# Nanobody variants against 2-isopropylmalate synthase

The target is 2-isopropylmalate synthase from Schaalia cardiffensis.

Target sequence, possibly a single domain: MGSIAELLGYSLTSEEPEDTHTRAQEDSDRIRETAMAAVLDETPLEPEAARANLRLVEDLDLDDLVLYAIIARIEHELHIQIPDASIGEWTTMEDLLTGVEAATR

Starting nanobody, numbered sequentially along the chain: EVQLLESGGGEVQPGGSLRLSCAASGFTFSIYSMSWYRQAPGKQREWVSVIFSKGNTKYAESVKGRFTISRDNAKNTLYLQMSSLRAEDTAVYYCAKEDWLSSSPDNYWGQGTLVTVKP

This is the structural model for those sequences.
């Protein structure tokens, strides 16, 4: 006796999540989280000032010692190795985050 | 969609304590950094504290030793224990999900909870 609308309404209350690519986004977010946490822990940068367009040398005043300390922490936590040639190309926070993500592949 | 709902604000005497809560939904809470920000009347919003997904924390100098951030990943809840409150702590406090590349207000901020420290 139940109507099709009534049955469909009941079934529709258990619909699947709207984004089936959530795992890929979460994996990227975990990698970026690890990299940014390393930067924030090794520098005086506060979270509200942490932006992708910050220049590693000009804005964050990173020298090679601090930069490689950050990288070593990232490599340890993610179990990866980042090529020195790639690190040499980085000028911004975005470059760092993207480069770390690429090294996990 | 990301939803953040702060609660626990109210009026308190100087030297008093309050505990703020932030109920989170719409994302996998345990894998992101979570922060508290605050905005006093007539001032720009300022960062207060962050707790990273692995549990380590960082605080603004103005609140070190007085505020404690914590999280309960089983309950998808962020906390801020505020102690030794001062008049300068009067502000609307906001919970935030940190997305290091996004600036969307709907993805970053709750509606806020007012803390008033009375003279």
């Amino acid at each position: 006796m139940g109507s099709i609308a009534e049955l469909l309404g009941y079934s529709l209350t258990s619909e699947e999540p709207e984004d089936t690519h959530t795992r890929a986004q979460e994996d990227s977010d975990r990698i970026r989280e690890t990299a940014m946490a390393a930067v924030l822990d090794e520098t005086p940068l506060e979270p509200e000032a942490a932006r992708a367009n910050l220049r590693l040398v000009e804005d964050l005043d990173l020298d090679d010692l601090v930069l490689y300390a950050i990288i070593a922490r990232i490599e340890h936590e993610l179990h990866i190795q980042i090529p020195d040639a790639s690190i040499g190309e980085w000028t911004t926070m975005e470059d760092l985050l993207t480069g770390v993500e690429a090294a996990t592949r | 969609e990301v939803q953040l709902l702060e609660s626990g604000g109210g009026e308190v005497q100087p030297g008093g304590s309050l505990r703020l809560s932030c109920a989170a939904s719409g994302f996998t809470f345990s894998i992101y950094s979570m922060s508290w920000y605050r905005q006093a009347p007539g001032k720009q919003r300022e960062w207060v504290s962050v707790i990273f997904s692995k549990g380590n924390t960082k605080y603004a100098e103005s609140v070190k030793g007085r505020f404690t951030i914590s999280r309960d990943n089983a309950k998808n809840t962020l906390y801020l224990q505020m102690s030794s409150l001062r008049a300068e702590d009067t502000a609307v406090y906001y919970c935030a999900k940190e997305d290091w590349l996004s600036s969307s207000p709907d993805n970053y901020w709750g509606q806020g909870t007012l803390v008033t420290v009375k003279p």

Every structure and outcome here comes from a computed prediction of the interface, and none is a laboratory measurement.

## 1. Y32H and K58A

With Y32H in CDR1 and K58A in CDR2, the candidate ranks far worse than the starting template. Binder Tyr32 normally hydrogen-bonds to target Asp29, while binder Lys58 bonds to the target backbone at Leu40, Thr43 and Leu45. Histidine has a shorter reach than tyrosine, and alanine lacks lysine's amino group. The nanobody can no longer be placed reliably, and either swap could be responsible. Neither is kept.

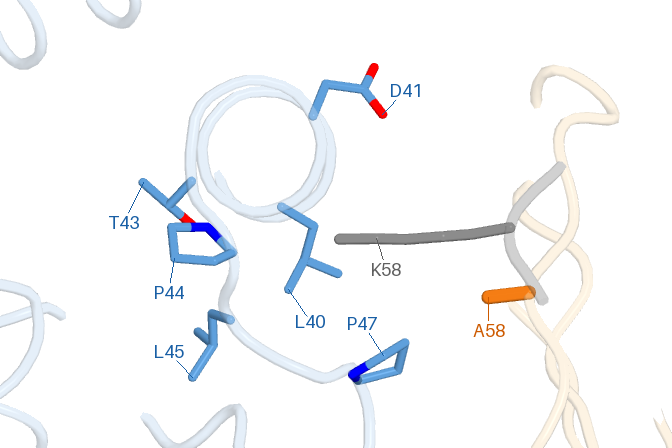
K58A beside target Leu40, Thr43 and Leu45, with the old side chain gray, the new one orange and target residues blue. These views use one predicted model apiece and draw its polar contacts as dashes; a bond that most other predictions lack is treated as absent in the text.

## 2. S103D

S103D in CDR3 makes predicted binding stronger. Binder Ser103 has no consistent partner, whereas aspartate rests against target Asn53. Nearby, binder Ser102 gains a backbone-to-backbone hydrogen bond with target Ala52, and binder Trp100 bonds to the backbone of target Pro47. Binder Tyr32 also meets target Glu33. The aspartate may help seat CDR3 along the target loop, and this candidate becomes the template.

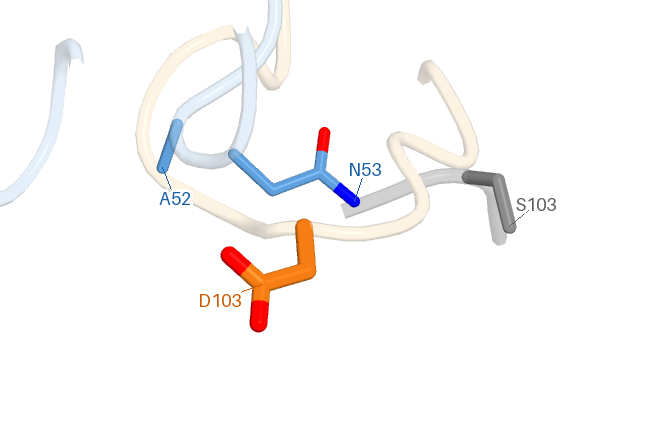
S103D near target Ala52 and Asn53, with the old binder overlaid on the new pose.

## 3. F52L and K54S

The CDR2 swaps F52L and K54S leave the ranking about level. Leucine covers target Ala37 and Leu40 as phenylalanine does, suggesting that this helical patch accepts a hydrophobic side chain without a ring. Binder position 54 stays peripheral, grazing target Asp41 instead of Thr34 and Glu77. Binder Lys58 loses its bond to target Leu45, and binder Asp103 approaches the like-charged target Glu94. The template stays.

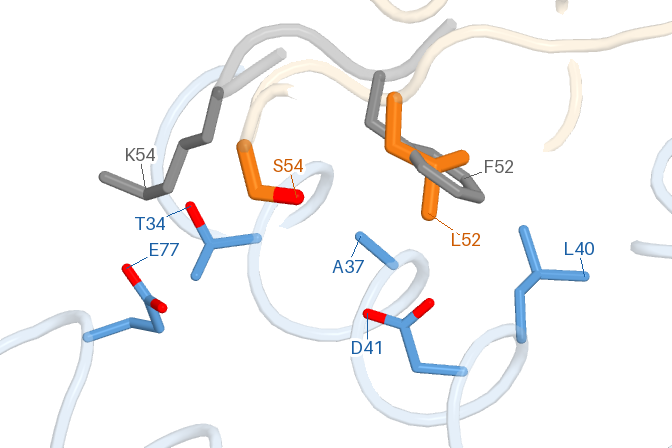
F52L and K54S with target Thr34, Ala37, Leu40, Asp41 and Glu77.

## 4. K58R and D103E

Pairing K58R with D103E gives a candidate that underperforms in silico. Binder Arg58 still bonds to the target backbone at Leu40 and Leu45 but misses Thr43. Binder Glu103 leaves target Asn53, and the backbone link from binder Ser102 to target Ala52 disappears. Both swaps preserve charge while lengthening the side chain, so geometry probably matters at one or both sites. Both are dropped.

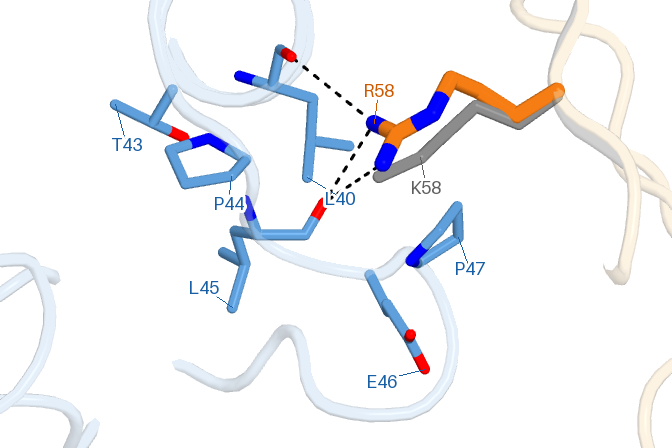
K58R near target Leu40, Thr43 and Leu45, with the old binder overlaid on the new pose.

## 5. W100M and S102F

W100M and S102F, both in CDR3, come out behind in the prediction. Binder Trp100 spans a nonpolar patch formed by target Met36, Leu40, Pro47 and Ala50, of which methionine retains only Met36. Binder Phe102 finds no lasting contact and lacks serine's backbone bond to target Ala52. A flexible chain may cover the patch poorly, or the added ring may unseat the loop. The template is unchanged.

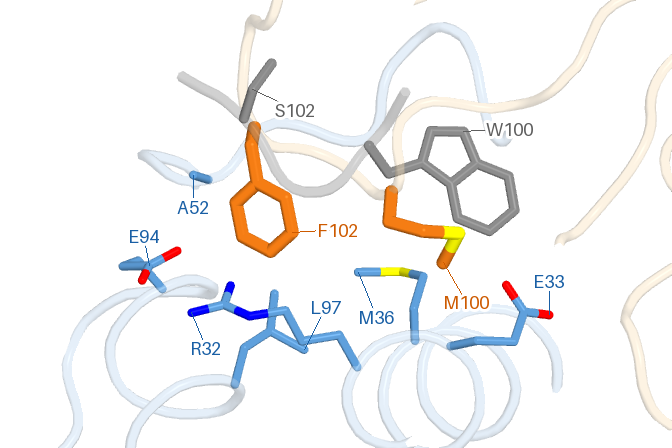
W100M and S102F near target Glu33, Met36 and Ala52, with the old binder overlaid on the new pose.

## 6. W100Y

W100Y roughly ties with the template. Tyrosine keeps target Met36, Leu40 and Pro47 covered but gives up Ala50 and the hydrogen bonds to the target backbone. Binder Ser102 loses target Ala52, while binder Ser53 gains hydrogen bonds to target Glu33. A smaller aromatic side chain seems tolerable here, perhaps because gains offset losses. The swap is not carried forward.

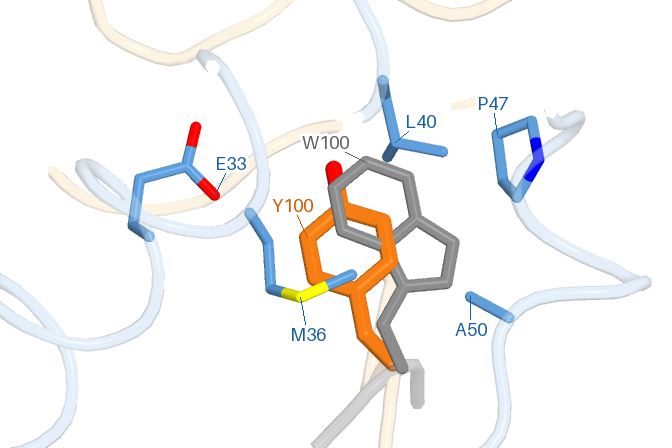
W100Y among target Met36, Leu40, Pro47 and Ala50.

## 7. N56Y and L101Y

With N56Y in CDR2 and L101Y in CDR3, predicted binding is weaker. Binder position 56 trades a hydrogen bond to target Asp41 for contact with target Arg73. Binder Tyr101 keeps leucine's contacts with target Asp29 and Arg32 and adds Glu33. That extra surface may not repay the losses, which include the bond from binder Trp100 to target Pro47. Neither swap is adopted.

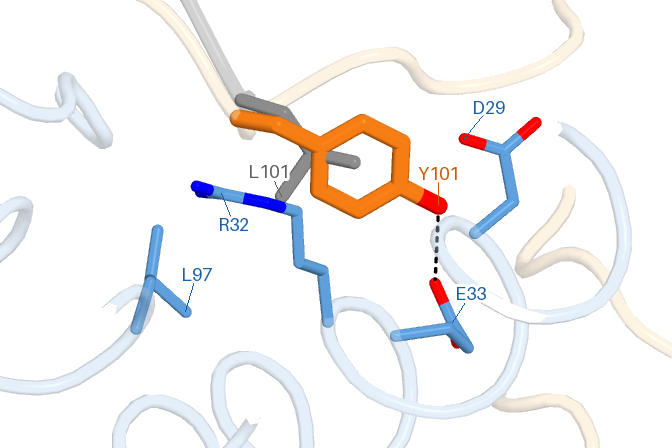
L101Y beside target Asp29, Arg32, Glu33 and Leu97.

## 8. S33A and K58S

The candidate carrying S33A and K58S is far inferior by the score. In the template, binder Ser33 in CDR1 hydrogen-bonds to target Glu33 through both backbone and hydroxyl. Alanine removes that hydroxyl, and binder Ser58 is probably too short to reach the target backbone as lysine does. No dependable pose emerges, echoing candidate 1, though again lysine is not the only residue replaced. The template stands.

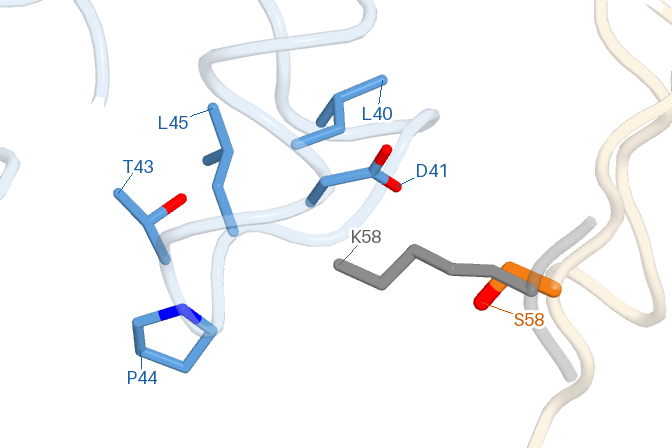
K58S beside target Leu40, Asp41, Thr43, Pro44 and Leu45.

## 9. S35N

S35N in CDR1 ranks worse. Serine and asparagine both merely brush target Pro47, so the direct contact explains little. Around them, binder Trp100 exchanges its hydrogen bond to target Pro47 for one to Glu33, and binder Tyr32 and Lys58 lose some packing. The larger amide may disturb neighbouring side chains. Serine is retained.

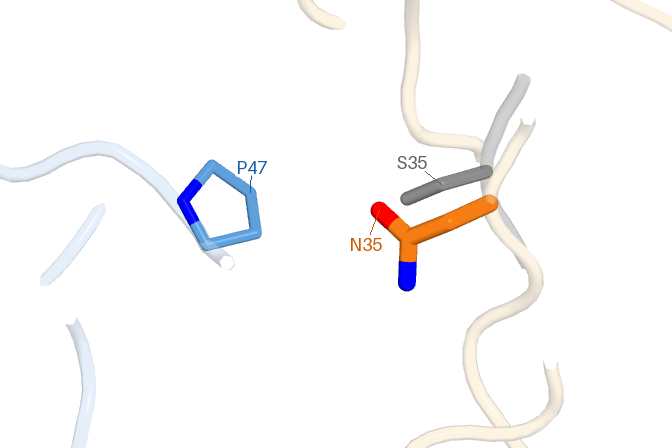
S35N next to target Pro47.

## 10. S35R and D103Y

Together, S35R and D103Y fall far behind in the prediction. Binder Arg35 only skims target Pro47 and Glu48, forming no salt bridge, and binder Tyr103 loses aspartate's contact with target Asn53. Binder Trp47 also parts from target Glu46, and binder Lys58 from target Thr43. The added bulk appears to unsettle the interface without supplying a firm contact. Both swaps are discarded.

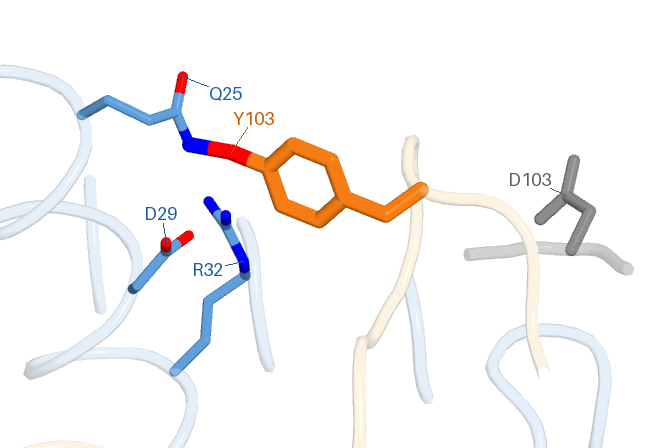
D103Y with target Gln25, Asp29 and Arg32, with the old binder overlaid on the new pose.

## 11. S35D

S35D underperforms the template in silico. Aspartate loses serine's faint contact with target Pro47. Binder Trp100 again switches its hydrogen bond from target Pro47 to Glu33, and binder Lys58 releases target Thr43. Since neutral asparagine causes a similar switch, charge alone is an unlikely explanation. The template keeps Ser35.

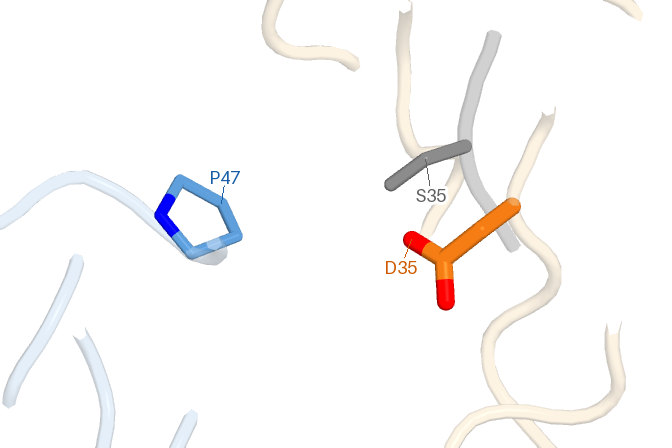
S35D next to target Pro47.

## 12. S33D and L101W

Predicted binding weakens with S33D and L101W. Binder Asp33 puts a negative charge beside target Glu33, where serine supplies hydrogen bonds. Binder Trp101 adds target Glu33 to leucine's contacts, and binder Lys54 gains a salt bridge with target Glu77, but CDR3 loses backbone bonds at target Pro47 and Ala52. Repulsion is a plausible cause, although the pairing leaves it unproven. Neither swap is kept.

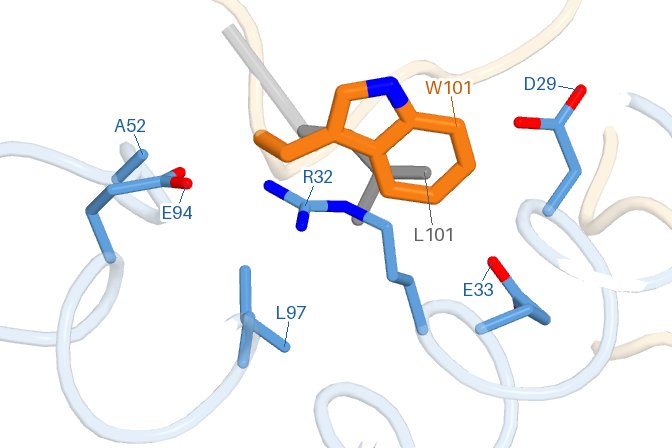
L101W with target Asp29, Arg32, Glu33 and Ala52.

## 13. T28Y

T28Y in CDR1 is inferior by the score. Binder Thr28 hydrogen-bonds to Glu26 on the target helix, whereas tyrosine only leans against it. The bond from binder Trp100 to target Pro47 is lost as well. Threonine holds its hydroxyl close to the backbone, and tyrosine probably carries it too far out for this carboxylate. Threonine remains in the template.

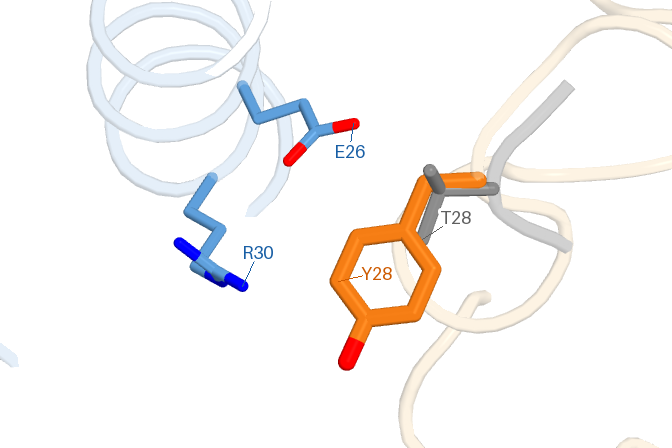
T28Y beside target Glu26 and Arg30.

## 14. K54S and W100F

With K54S and W100F, the candidate ranks far better. Binder Phe100 covers target Met36, Leu40, Pro47 and Ala50 without tryptophan's hydrogen bonds, and binder Leu101 moves from target Asp29 toward Glu33 and Met36. Binder Ser54 sheds lysine's marginal contacts with target Thr34 and Glu77.

A compact, wholly nonpolar ring may suit this patch, which methionine and tyrosine cover less completely. The level result of candidate 3, which also carries K54S, points toward phenylalanine, but neither swap is tested alone. Both enter the template.

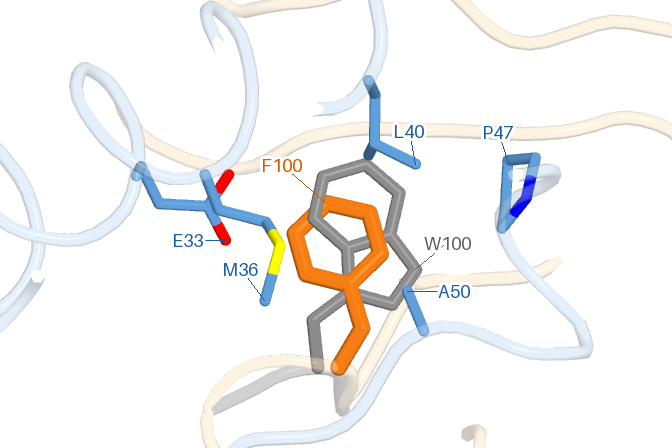
W100F among target Met36, Leu40, Pro47 and Ala50.

## 15. S53G and N56G

S53G and N56G in CDR2 come out ahead in the prediction. In this template, binder Ser53 has no regular partner and binder Asn56 only grazes target Asp41, Arg73 and Glu77. Neither glycine holds a contact. Binder Ile31 gains packing against target Asp29 and Arg30, while binder Leu101 leaves target Met36. Local contacts do not explain the gain, though glycine may let the loop relax. Both swaps are carried forward.

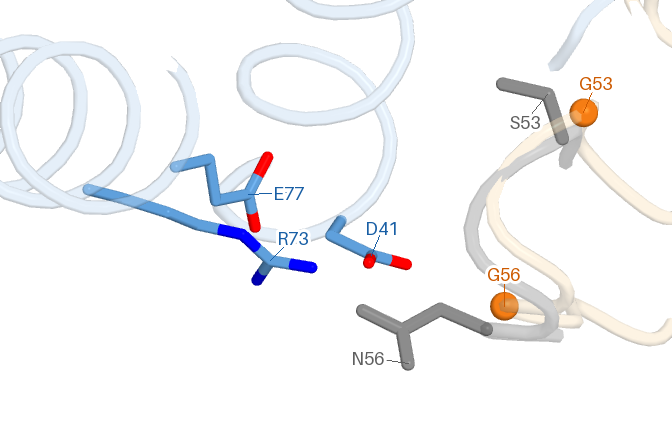
N56G and S53G with target Asp41, Arg73 and Glu77.

## 16. D103K

D103K makes predicted binding far weaker. Binder Asp103 now both rests on target Asn53 and hydrogen-bonds to its backbone, while lysine manages only a glancing contact with target Ala52. A short carboxylate can accept a bond from a backbone amide, which lysine's charged amino group cannot. Losing that fit likely explains the drop, and aspartate stays.

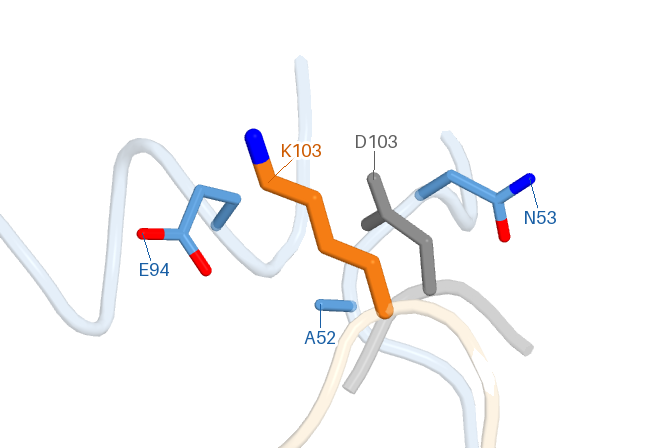
D103K near target Ala52, Asn53 and Glu94.

## 17. S35G

The S35G candidate ranks worse. Glycine gives up the light touch on target Pro47, although binder Leu101 gains contact with target Met36 and Leu97. These changes do not readily account for the result. With both smaller and larger replacements falling behind, binder Ser35 may support the nanobody's own local structure. The template is unchanged.

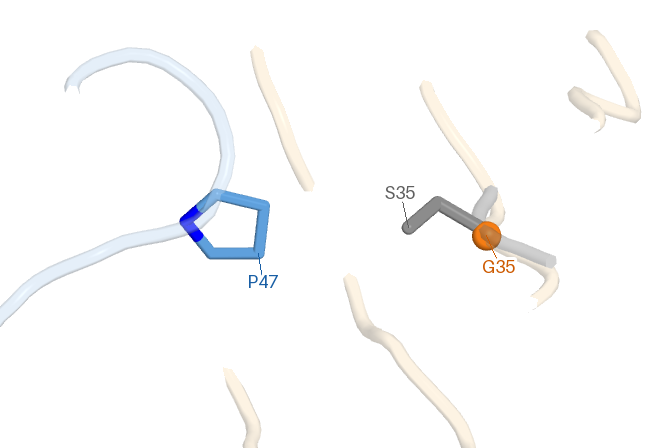
S35G next to target Pro47.

## 18. K58W and L101W

K58W with L101W underperforms in silico by a wide margin. Binder Trp58 lies against target Leu40 and Pro47 but makes none of lysine's backbone bonds. Binder Trp101 leaves target Arg32 and Glu33 for a broad surface including Met36, Ala50, Met93 and Leu97. The pose shifts, separating the binder's framework Tyr37 and Trp47 from target Glu48 and Glu46, respectively. Extra hydrophobic contact apparently cannot replace the original arrangement, and both swaps are dropped.

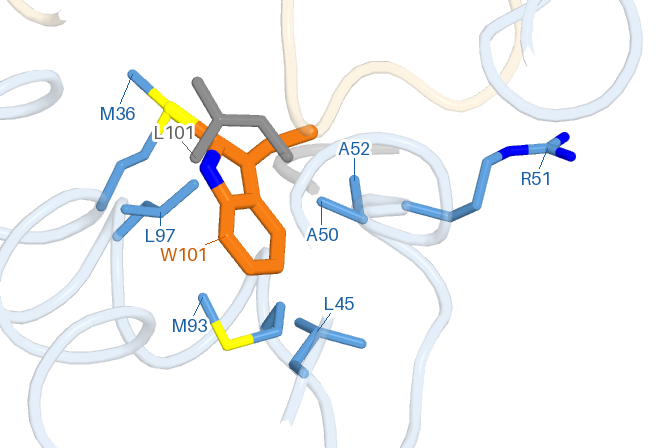
L101W among target Met36, Ala50, Arg51, Ala52, Met93 and Leu97.

## 19. F52H and L101F

The combination of F52H and L101F is inferior by the score. Binder His52 keeps target Ala37 and Leu40 and adds a hydrogen bond to Asp41. Binder Phe101 moves from target Arg32 and Glu33 to a patch including Met36, Val39, Leu45 and Met93, pairing its backbone with target Ala50 and Ala52. However, binder Asp103 loses its hold on target Asn53, which may outweigh those gains. The template stays.

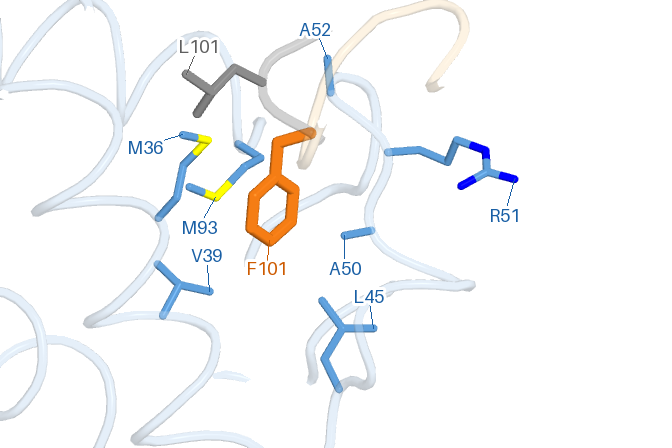
L101F among target Met36, Val39, Leu45, Ala50, Ala52 and Met93.

## The final design and what the target favors

Candidate 15 is the best overall. It carries S53G, K54S, N56G, W100F and S103D, ranks far better than the start, and has a confidently predicted interface.

Final sequence: EVQLLESGGGEVQPGGSLRLSCAASGFTFSIYSMSWYRQAPGKQREWVSVIFGSGGTKYAESVKGRFTISRDNAKNTLYLQMSSLRAEDTAVYYCAKEDFLSDSPDNYWGQGTLVTVKP

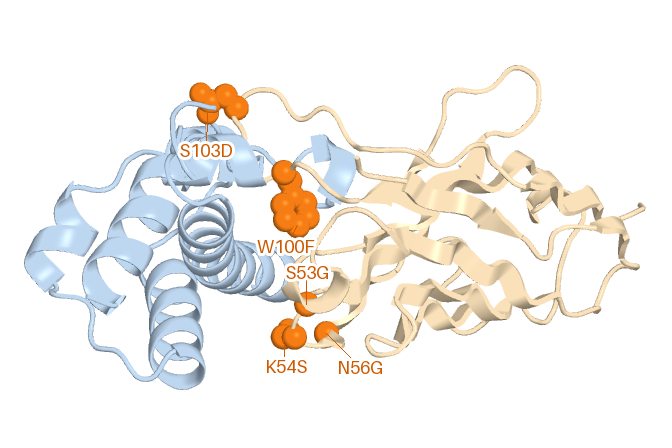
The final complex, with the target pale blue, the binder pale orange and side chains that differ from the start as orange spheres.

Along the acidic face of the target helix, the predictions favor neutral hydrogen-bond donors. Binder Thr28, Tyr32 and Ser33 meet target Glu26, Asp29 and Glu33, respectively, with binder Ile31 packed alongside. The nonpolar patch of target Met36, Leu40, Pro47 and Ala50 suits an aromatic ring at binder position 100, phenylalanine in the best design. Binder Phe52 covers target Ala37 and Leu40, where leucine also seems acceptable.

Along the target loop, the predictions favor bonds to exposed backbone: binder Lys58 at target Thr43, Leu45 and the adjoining Leu40, binder Ser102 at target Ala52, and binder Asp103 at target Asn53. The binder's Tyr37, Trp47 and Val50 cover target Glu46 to Glu48, and its Pro105 meets target Arg51, though none of these is varied. Serine is preferred at binder position 35, and small residues suit positions 53, 54 and 56.

The predictions argue against replacing binder Ser35 or Asp103 and against tyrosine at position 28. On the evidence of paired swaps, they also disfavor losing binder Lys58, an acid at position 33 and aromatic bulk in place of Leu101. Added contact tends not to pay when it displaces the bonds made by binder Lys58 and Asp103.